# Fitting a nanobody to a cupin surface

A protein surface that mixes nonpolar side chains, charges and exposed backbone poses a chemical problem: a binder must cover the nonpolar groups while compensating the polar ones for the water they lose. Here the surface belongs to a mannose-6-phosphate isomerase-like protein of the cupin superfamily, from Bacillota, and the binder is a nanobody.

Target sequence: MNYYRGISSTDYGPLSFATNVEHETKRNQNFRTALWTGSNLQMTVMCIPVYGEIGIEVHHNTDHILSVKEGQGLVKIGNYVDRLDFQQHLSAGDTIFIPAGVWHNIINSGKSPLRLSSVYAPPAHPRGTVHRTKEEEREGY

Starting nanobody: QLQLVESGGGLVQAGGSMRLSCAASRNVDILQAGWHRQAPGKQRELVAKIVDEETSFADSVKGRFTISRDNTKNTVYLQMNSLKVEDTAVYYCAAKEHGELGPYWGQGTQVTVSS

This is the structural model for those sequences.
């Protein structure tokens, strides 16, 4: 339940909040929607279209957990932007833990949308972030 | 811009085989590629997709079709075996470069399976 008026109807932080993350993730139509942003943690839900990807990125000060709720993905992880040596298939129920400073990408390797939830510690995106498409993302590193 | 050119379509008898090719217009690092088809009066459907060595297929073609690519030729292939009349469609190649844009589409090649 969102106790604050008017700024974001989809980011329920920092108030206490209980929800079904699988439901929230599966109903989400945006590339990224911040679901709950607090002082120390942030959860987002994501929808990566067929032929889509998160894109190669790193968070120098943020640990990152991604959980697949629907679809098929390929994770690539490495210590350098040009050397993502670890690769693994992900499907519903799988979770990947990515420490701060580790380069990664998640690619939709399936035939339908790849739907994930993500936790950042500390938060990596502004409170109330909504990116309808990947192109609306302006994050750099 | 990336351009894709399909080839290899045509007429084949049921039970036969056919290989489609999709060649990219320039030397690029293709991140993802796939084949789609559209039969008369139906919506376009994804038939096969490849990302690195990971492949996925529509249920209707699983076990009969394979998808592969030759990075030295910037070409993606669809091998179609045990063809059925219901496989008759225009087949379209799609591919995406690493990045935010895409996918790019070819213009299509007709596959006709006769009984």
């Amino acid at each position: 339940m969102n106790y604050y008026r008017g700024i974001s109807s989809t980011d329920y932080g920092p108030l206490s909040f209980a929800t079904n993350v699988e439901h929230e993730t599966k109903r989400n139509q945006n590339f990224r929607t911040a679901l709950w942003t607090g002082s120390n943690l942030q959860m987002t839900v994501m929808c990566i279209p067929v032929y889509g990807e998160i894109g190669i990125e790193v968070h120098h000060n943020t640990d990152h957990i991604l959980s697949v709720k629907e679809g098929q993905g390929l994770v690539k992880i490495g210590n350098y932007v040009d050397r993502l040596d670890f690769q693994q298939h992900l499907s519903a129920g799988d979770t990947i833990f990515i420490p701060a400073g580790v380069w990664h990408n998640i690619i939709n390797s399936g035939k339908s949308p790849l739907r994930l939830s993500s936790v950042y510690a500390p938060p990596a995106h502004p409170r109330g972030t909504v990116h309808r498409t990947k192109e609306e993302e302006r994050e750099g590193y | 811009q990336l351009q894709l050119v399909e080839s290899g379509g045509g007429l084949v008898q049921a039970g036969g085989s056919m290989r489609l090719s999709c060649a990219a217009s320039r030397n690029v690092d293709i991140l993802q590629a796939g084949w789609h088809r559209q039969a008369p009066g139906k919506q376009r459907e994804l038939v096969a997709k490849i990302v690195d060595e990971e492949t996925s297929f529509a249920d209707s073609v699983k076990g009969r079709f394979t998808i592969s690519r030759d990075n030295t030729k910037n070409t993606v292939y669809l091998q179609m075996n045990s063809l059925k009349v219901e496989d008759t469609a225009v087949y379209y190649c799609a591919a995406k470069e690493h990045g935010e844009l895409g996918p790019y589409w070819g213009q299509g090649t007709q596959v006709t399976v006769s009984s």

Residues are numbered sequentially along each chain, not by an antibody scheme. At the outset, the binder's CDR1 and CDR3 loops meet the target around Tyr51 and Glu53, while CDR2 reaches target Lys76, His89 and the stretch from Ile107 to Lys111.

All structures and binding outcomes here are computed, and none is measured. Each variant is built on the best design so far, called the working design, and compared with it.

## Variant 1: S56D

Versus the starting design, S56D is predicted to bind better. Ser56, in CDR2, only grazes target Ser109, Gly110 and Lys111. Aspartate settles against the latter two, forming a hydrogen bond to the lysine's backbone and a salt bridge to its side chain. These gains appear to outweigh losses elsewhere, including the salt bridge from binder Asp59 to the same lysine. The change is kept.

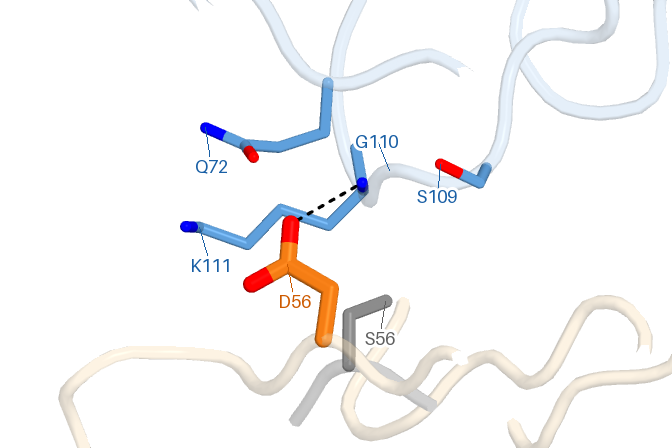
S56D near target Ser109, Gly110 and Lys111, with the old side chain gray, the new one orange and target residues blue. Here and below, any dashes link polar atoms that lie close in one sampled model; the text goes by what most predictions agree on, which may be fewer bonds.

## Variant 2: Q32I

As far as predicted binding goes, Q32I is highly beneficial. Gln32, in CDR1, lies against target Tyr51 and hydrogen-bonds to its backbone. Isoleucine gives up that bond but contacts target Tyr51, Gly52 and Ile107, while neighboring binder Leu31 gains contact with target Glu53 and Ile107. A branched hydrocarbon probably suits this largely nonpolar patch better than an amide does. Ile32 joins the working design.

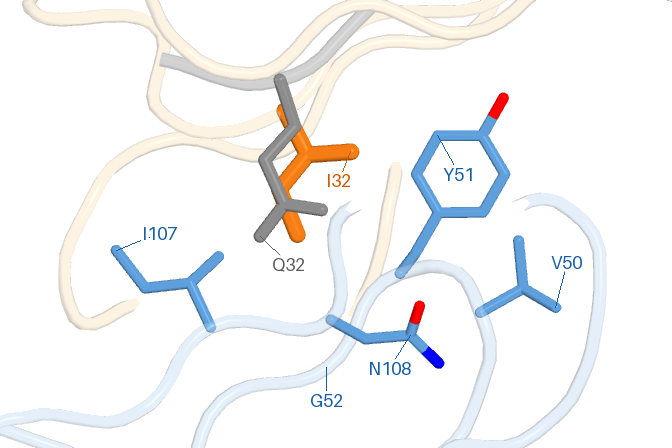
Q32I beside target Tyr51, Gly52 and Ile107.

## Variant 3: A33V

Judged against the working design, A33V confers greatly diminished binding in the model. Both alanine and valine at this CDR1 position only brush target Tyr51. Nearby, however, binder Leu31 loses target Glu53 and Ile107, and binder Ile32 loses target Gly52. The added bulk may displace the loop, a cost that new polar contacts elsewhere seem unable to repay. Ala33 stays.

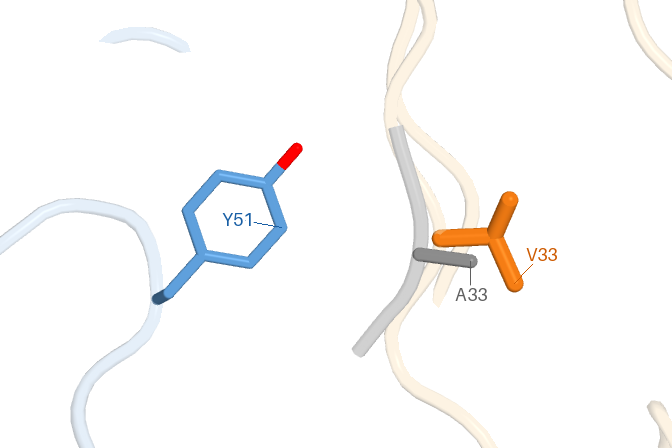
A33V with target Tyr51.

## Variant 4: G34R and D52E

Relative to the working design, G34R with D52E makes the predicted interaction much weaker. Binder Gly34, in CDR1, sits at the edge of target Tyr51, while Asp52, in CDR2, touches target Leu74 and pairs with Lys76. The variant cannot be placed reliably on the target, so its contacts are unknown. Arginine may crowd the site, or the longer glutamate may misplace its charge, but the effects cannot be separated. Neither change is kept.

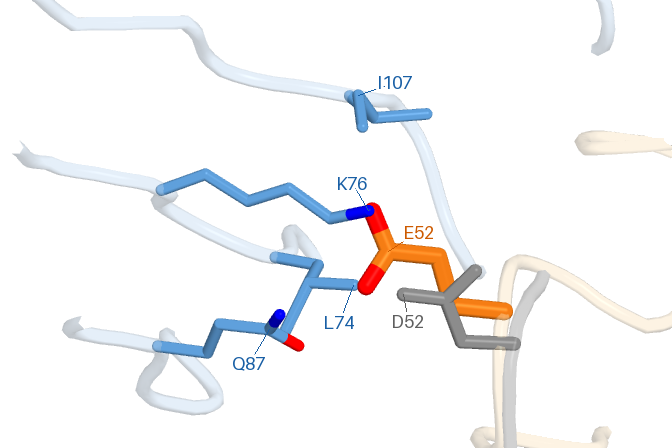
D52E, with the variant laid onto the earlier design's pose, near target Leu74, Lys76, Gln87 and Ile107.

## Variant 5: L101V

Checked in silico, L101V looks about even with the working design. Leucine and valine at this CDR3 position both rest against target Glu135, so the shorter side chain apparently suffices but adds nothing. Leu101 remains.

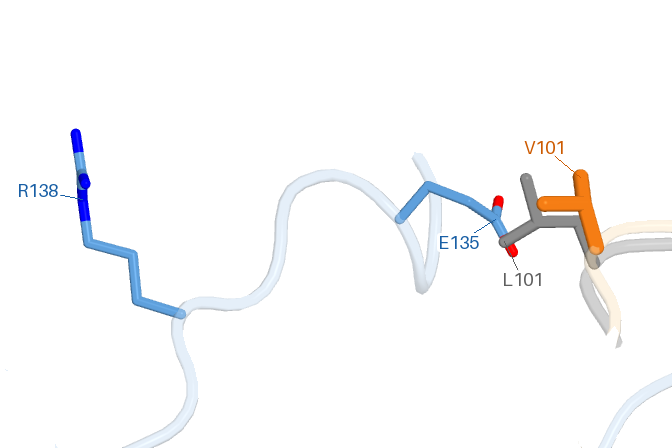
L101V near target Glu135 and Arg138.

## Variant 6: K49F

Following K49F, the modelled complex shows severely impaired binding. Lys49, in CDR2, hydrogen-bonds to the backbone of target Val50, Asn108 and Gly110, and to the Asn108 side chain. Phenylalanine occupies much the same place and also touches target Tyr51, but its ring cannot donate these bonds. It probably leaves polar groups covered without partners. The change is discarded.

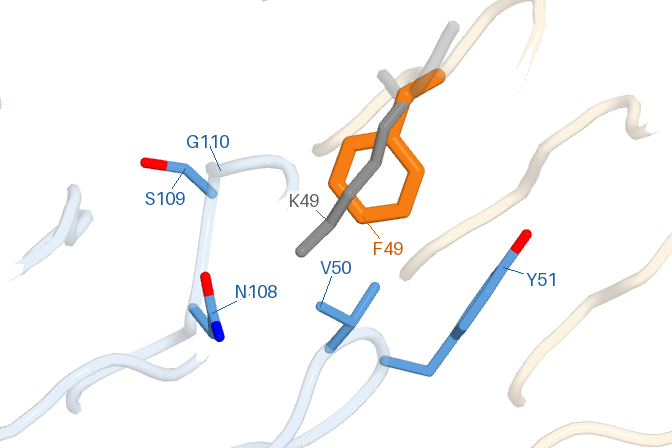
K49F among target Val50, Tyr51, Asn108, Ser109 and Gly110.

## Variant 7: K49W

Versus the working design, K49W is predicted to bind worse. Tryptophan hydrogen-bonds to the backbone of target Ser109 and lies against Gly110 and Lys111, but the network made by binder Lys49 is gone. The indole NH may explain why the penalty is smaller than with phenylalanine, although it cannot serve several acceptors as an ammonium group does. Lys49 is retained.

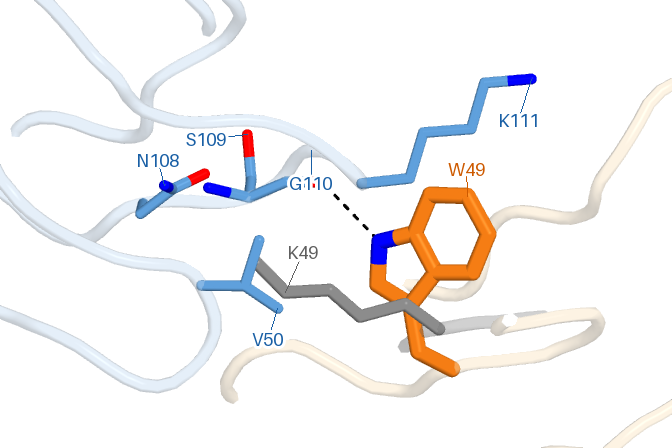
K49W beside target Ser109, Gly110 and Lys111.

## Variant 8: F57Y and L101Y

As far as computed binding goes, the pairing of F57Y and L101Y is neutral. Binder residue 57, in CDR2, hydrogen-bonds to target Lys111 through its own backbone, whichever ring it carries. Binder Tyr101 keeps the contact with target Glu135, reaches Lys134 and hydrogen-bonds to Arg138. The added contacts bring no evident benefit, perhaps because water serves these charged residues equally well. Neither change is carried forward.

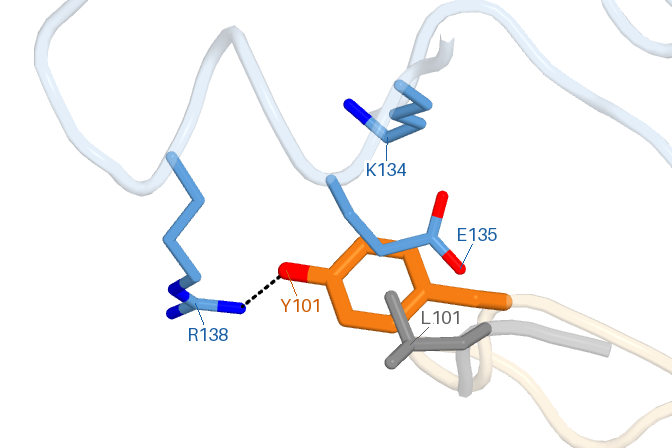
L101Y with target Lys134, Glu135 and Arg138.

## Variant 9: E54Y and K96W

Judged against the working design, E54Y with K96W confers improved predicted binding. In CDR2, Tyr54 stays against target Leu74 and His89 but forfeits the glutamate's hydrogen bonds to His89 and Ser109. In CDR3, Trp96 trades a salt bridge with target Glu53 for a hydrogen bond to the Tyr51 backbone and contact across Tyr51, Gly52 and Glu53. Binder His98 now touches and hydrogen-bonds to that glutamate.

Broad aromatic surfaces plausibly repay the lost polar bonds, though neither change can be credited alone. Both enter the working design.

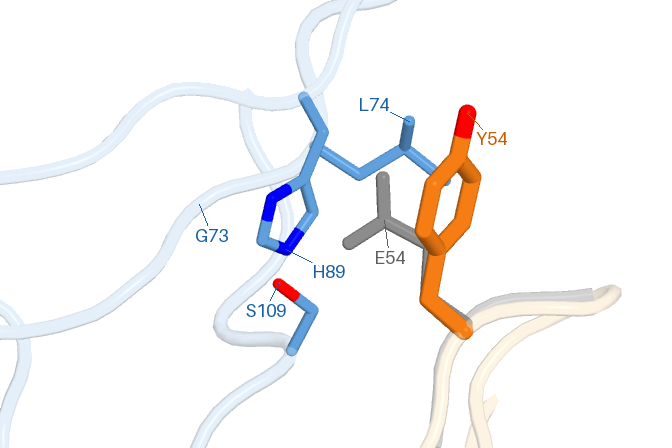
E54Y near target Leu74, His89 and Ser109.

## Variant 10: P103G

Relative to the working design, P103G is expected to make the interaction far weaker. Pro103, in CDR3, presses against target Tyr51, whereas glycine makes no lasting contact. Binder Trp96 also loses target Gly52 and Glu53, and binder His98 loses its hydrogen bond to Glu53. Proline may therefore both supply a nonpolar surface and hold the loop in shape. It stays.

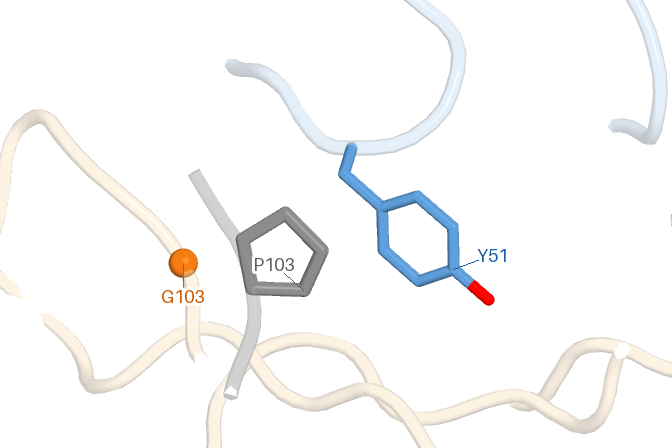
P103G beside target Tyr51.

## Variant 11: I32A

Checked in silico, I32A looks like a major step down in binding. Alanine holds none of the isoleucine's contacts with target Tyr51, Gly52 and Ile107. Taken with the glutamine comparison, this suggests that binder position 32 needs reach as well as nonpolar character. Ile32 is retained.

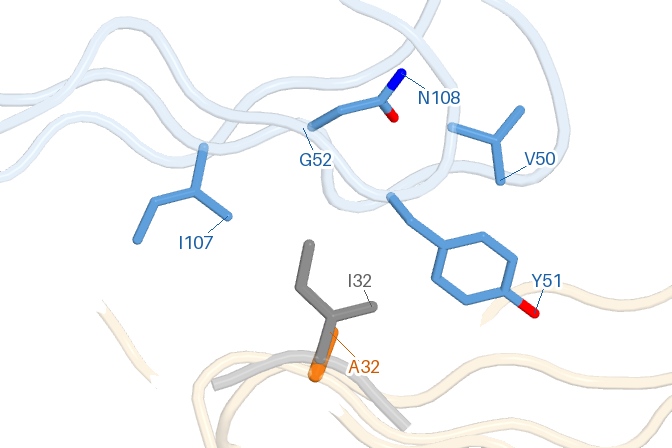
I32A near target Tyr51, Gly52 and Ile107.

## Variant 12: Y54L and P103F

Following Y54L and P103F, the modelled complex shows impaired binding. Binder Leu54 still meets target Leu74 and His89 and adds Ser109, while binder Phe103 still meets target Tyr51. Binder His98 no longer nestles against target Glu53, but otherwise the contacts do little to explain the result. Losing either the tyrosine's ring or the proline's rigidity could matter. Both changes are dropped.

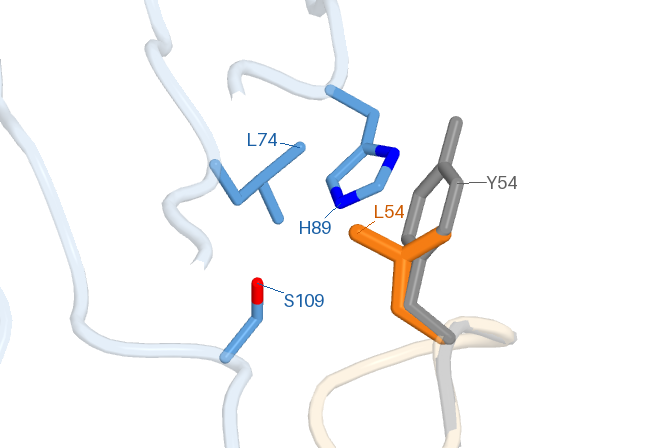
Y54L with target Leu74, His89 and Ser109.

## Variant 13: L101V

Versus the working design, which now carries Tyr54 and Trp96, L101V is predicted to bind about equally well. Valine again preserves the contact with target Glu135, supporting the view that this position is tolerant. The working design keeps leucine.

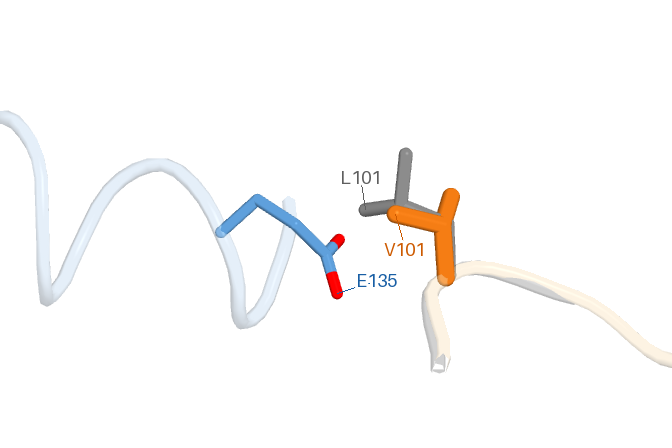
L101V beside target Glu135.

## Variant 14: Y54N and W96R

As far as predicted binding goes, Y54N with W96R is detrimental. The small, polar Asn54 of the binder only skims target Leu74 and His89, where tyrosine lies snugly. Binder Arg96 keeps the hydrogen bond to the target Tyr51 backbone and forms a salt bridge with Glu53, but loses Gly52, and binder His98 lets go of target Glu53. The charge pair seems not to offset these losses, though the share of each change is unknown. Neither is kept.

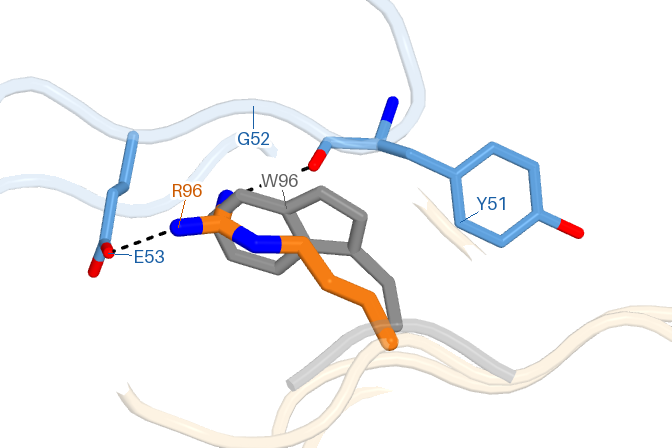
W96R with target Tyr51, Gly52 and Glu53.

## Variant 15: F57W

Judged against the working design, F57W confers essentially no change in computed binding. The hydrogen bond from the binder's backbone to target Lys111 persists, as it does with tyrosine. A main-chain contact is presumably indifferent to which aromatic ring is attached. Phe57 stays.

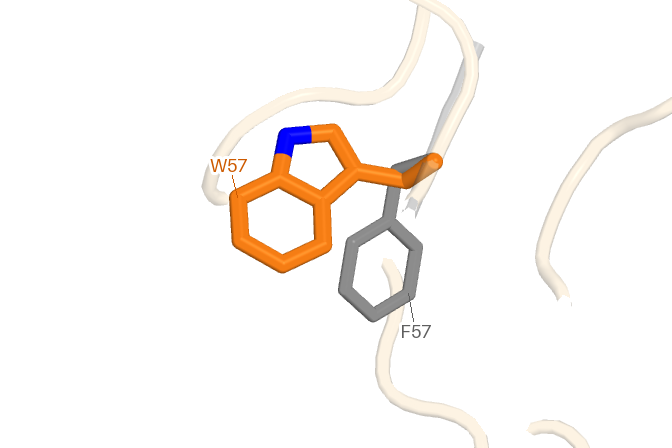
F57W, with no target residue close enough to be drawn.

## The design with S56D, Q32I, E54Y and K96W

The best design overall is variant 9, which carries these four changes. It is predicted to bind far better than the starting nanobody, and its interface is modelled with confidence.

Final sequence: QLQLVESGGGLVQAGGSMRLSCAASRNVDILIAGWHRQAPGKQRELVAKIVDEYTDFADSVKGRFTISRDNTKNTVYLQMNSLKVEDTAVYYCAAWEHGELGPYWGQGTQVTVSS

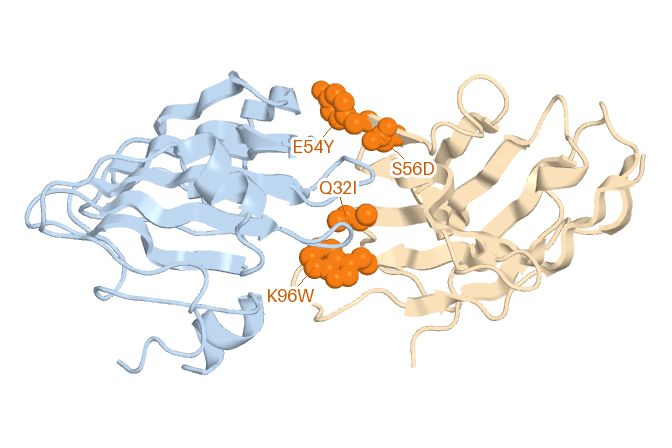
The whole final complex, with the target pale blue, the binder pale orange and side chains that differ from the start as orange spheres.

## What this target wants from a binder

The predictions favor close nonpolar packing around target Tyr51, Gly52 and Ile107. On the binder, that means a hydrophobic side chain with isoleucine's reach at 32, a small alanine at 33 and proline at 103. They also favor aromatic residues at binder positions 54 and 96, judged only as a pair: tyrosine against target Leu74 and His89, and tryptophan along target Tyr51 to Glu53.

The target loop ending at Lys111 is best served by polar partners, with binder Lys49 donating hydrogen bonds to the backbone and binder Asp56 accepting one. Binder Gly34 and Asp52 are best left alone, although they are changed only together. Binder position 57 tolerates other aromatic rings, and position 101 accepts valine or tyrosine, without predicted gain.

The changes to avoid are those that shorten residue 32, enlarge residue 33, put an aromatic ring in place of Lys49 or replace Pro103 with glycine. In these models, an extra salt bridge does not rescue a variant that gives up close packing or backbone hydrogen bonds.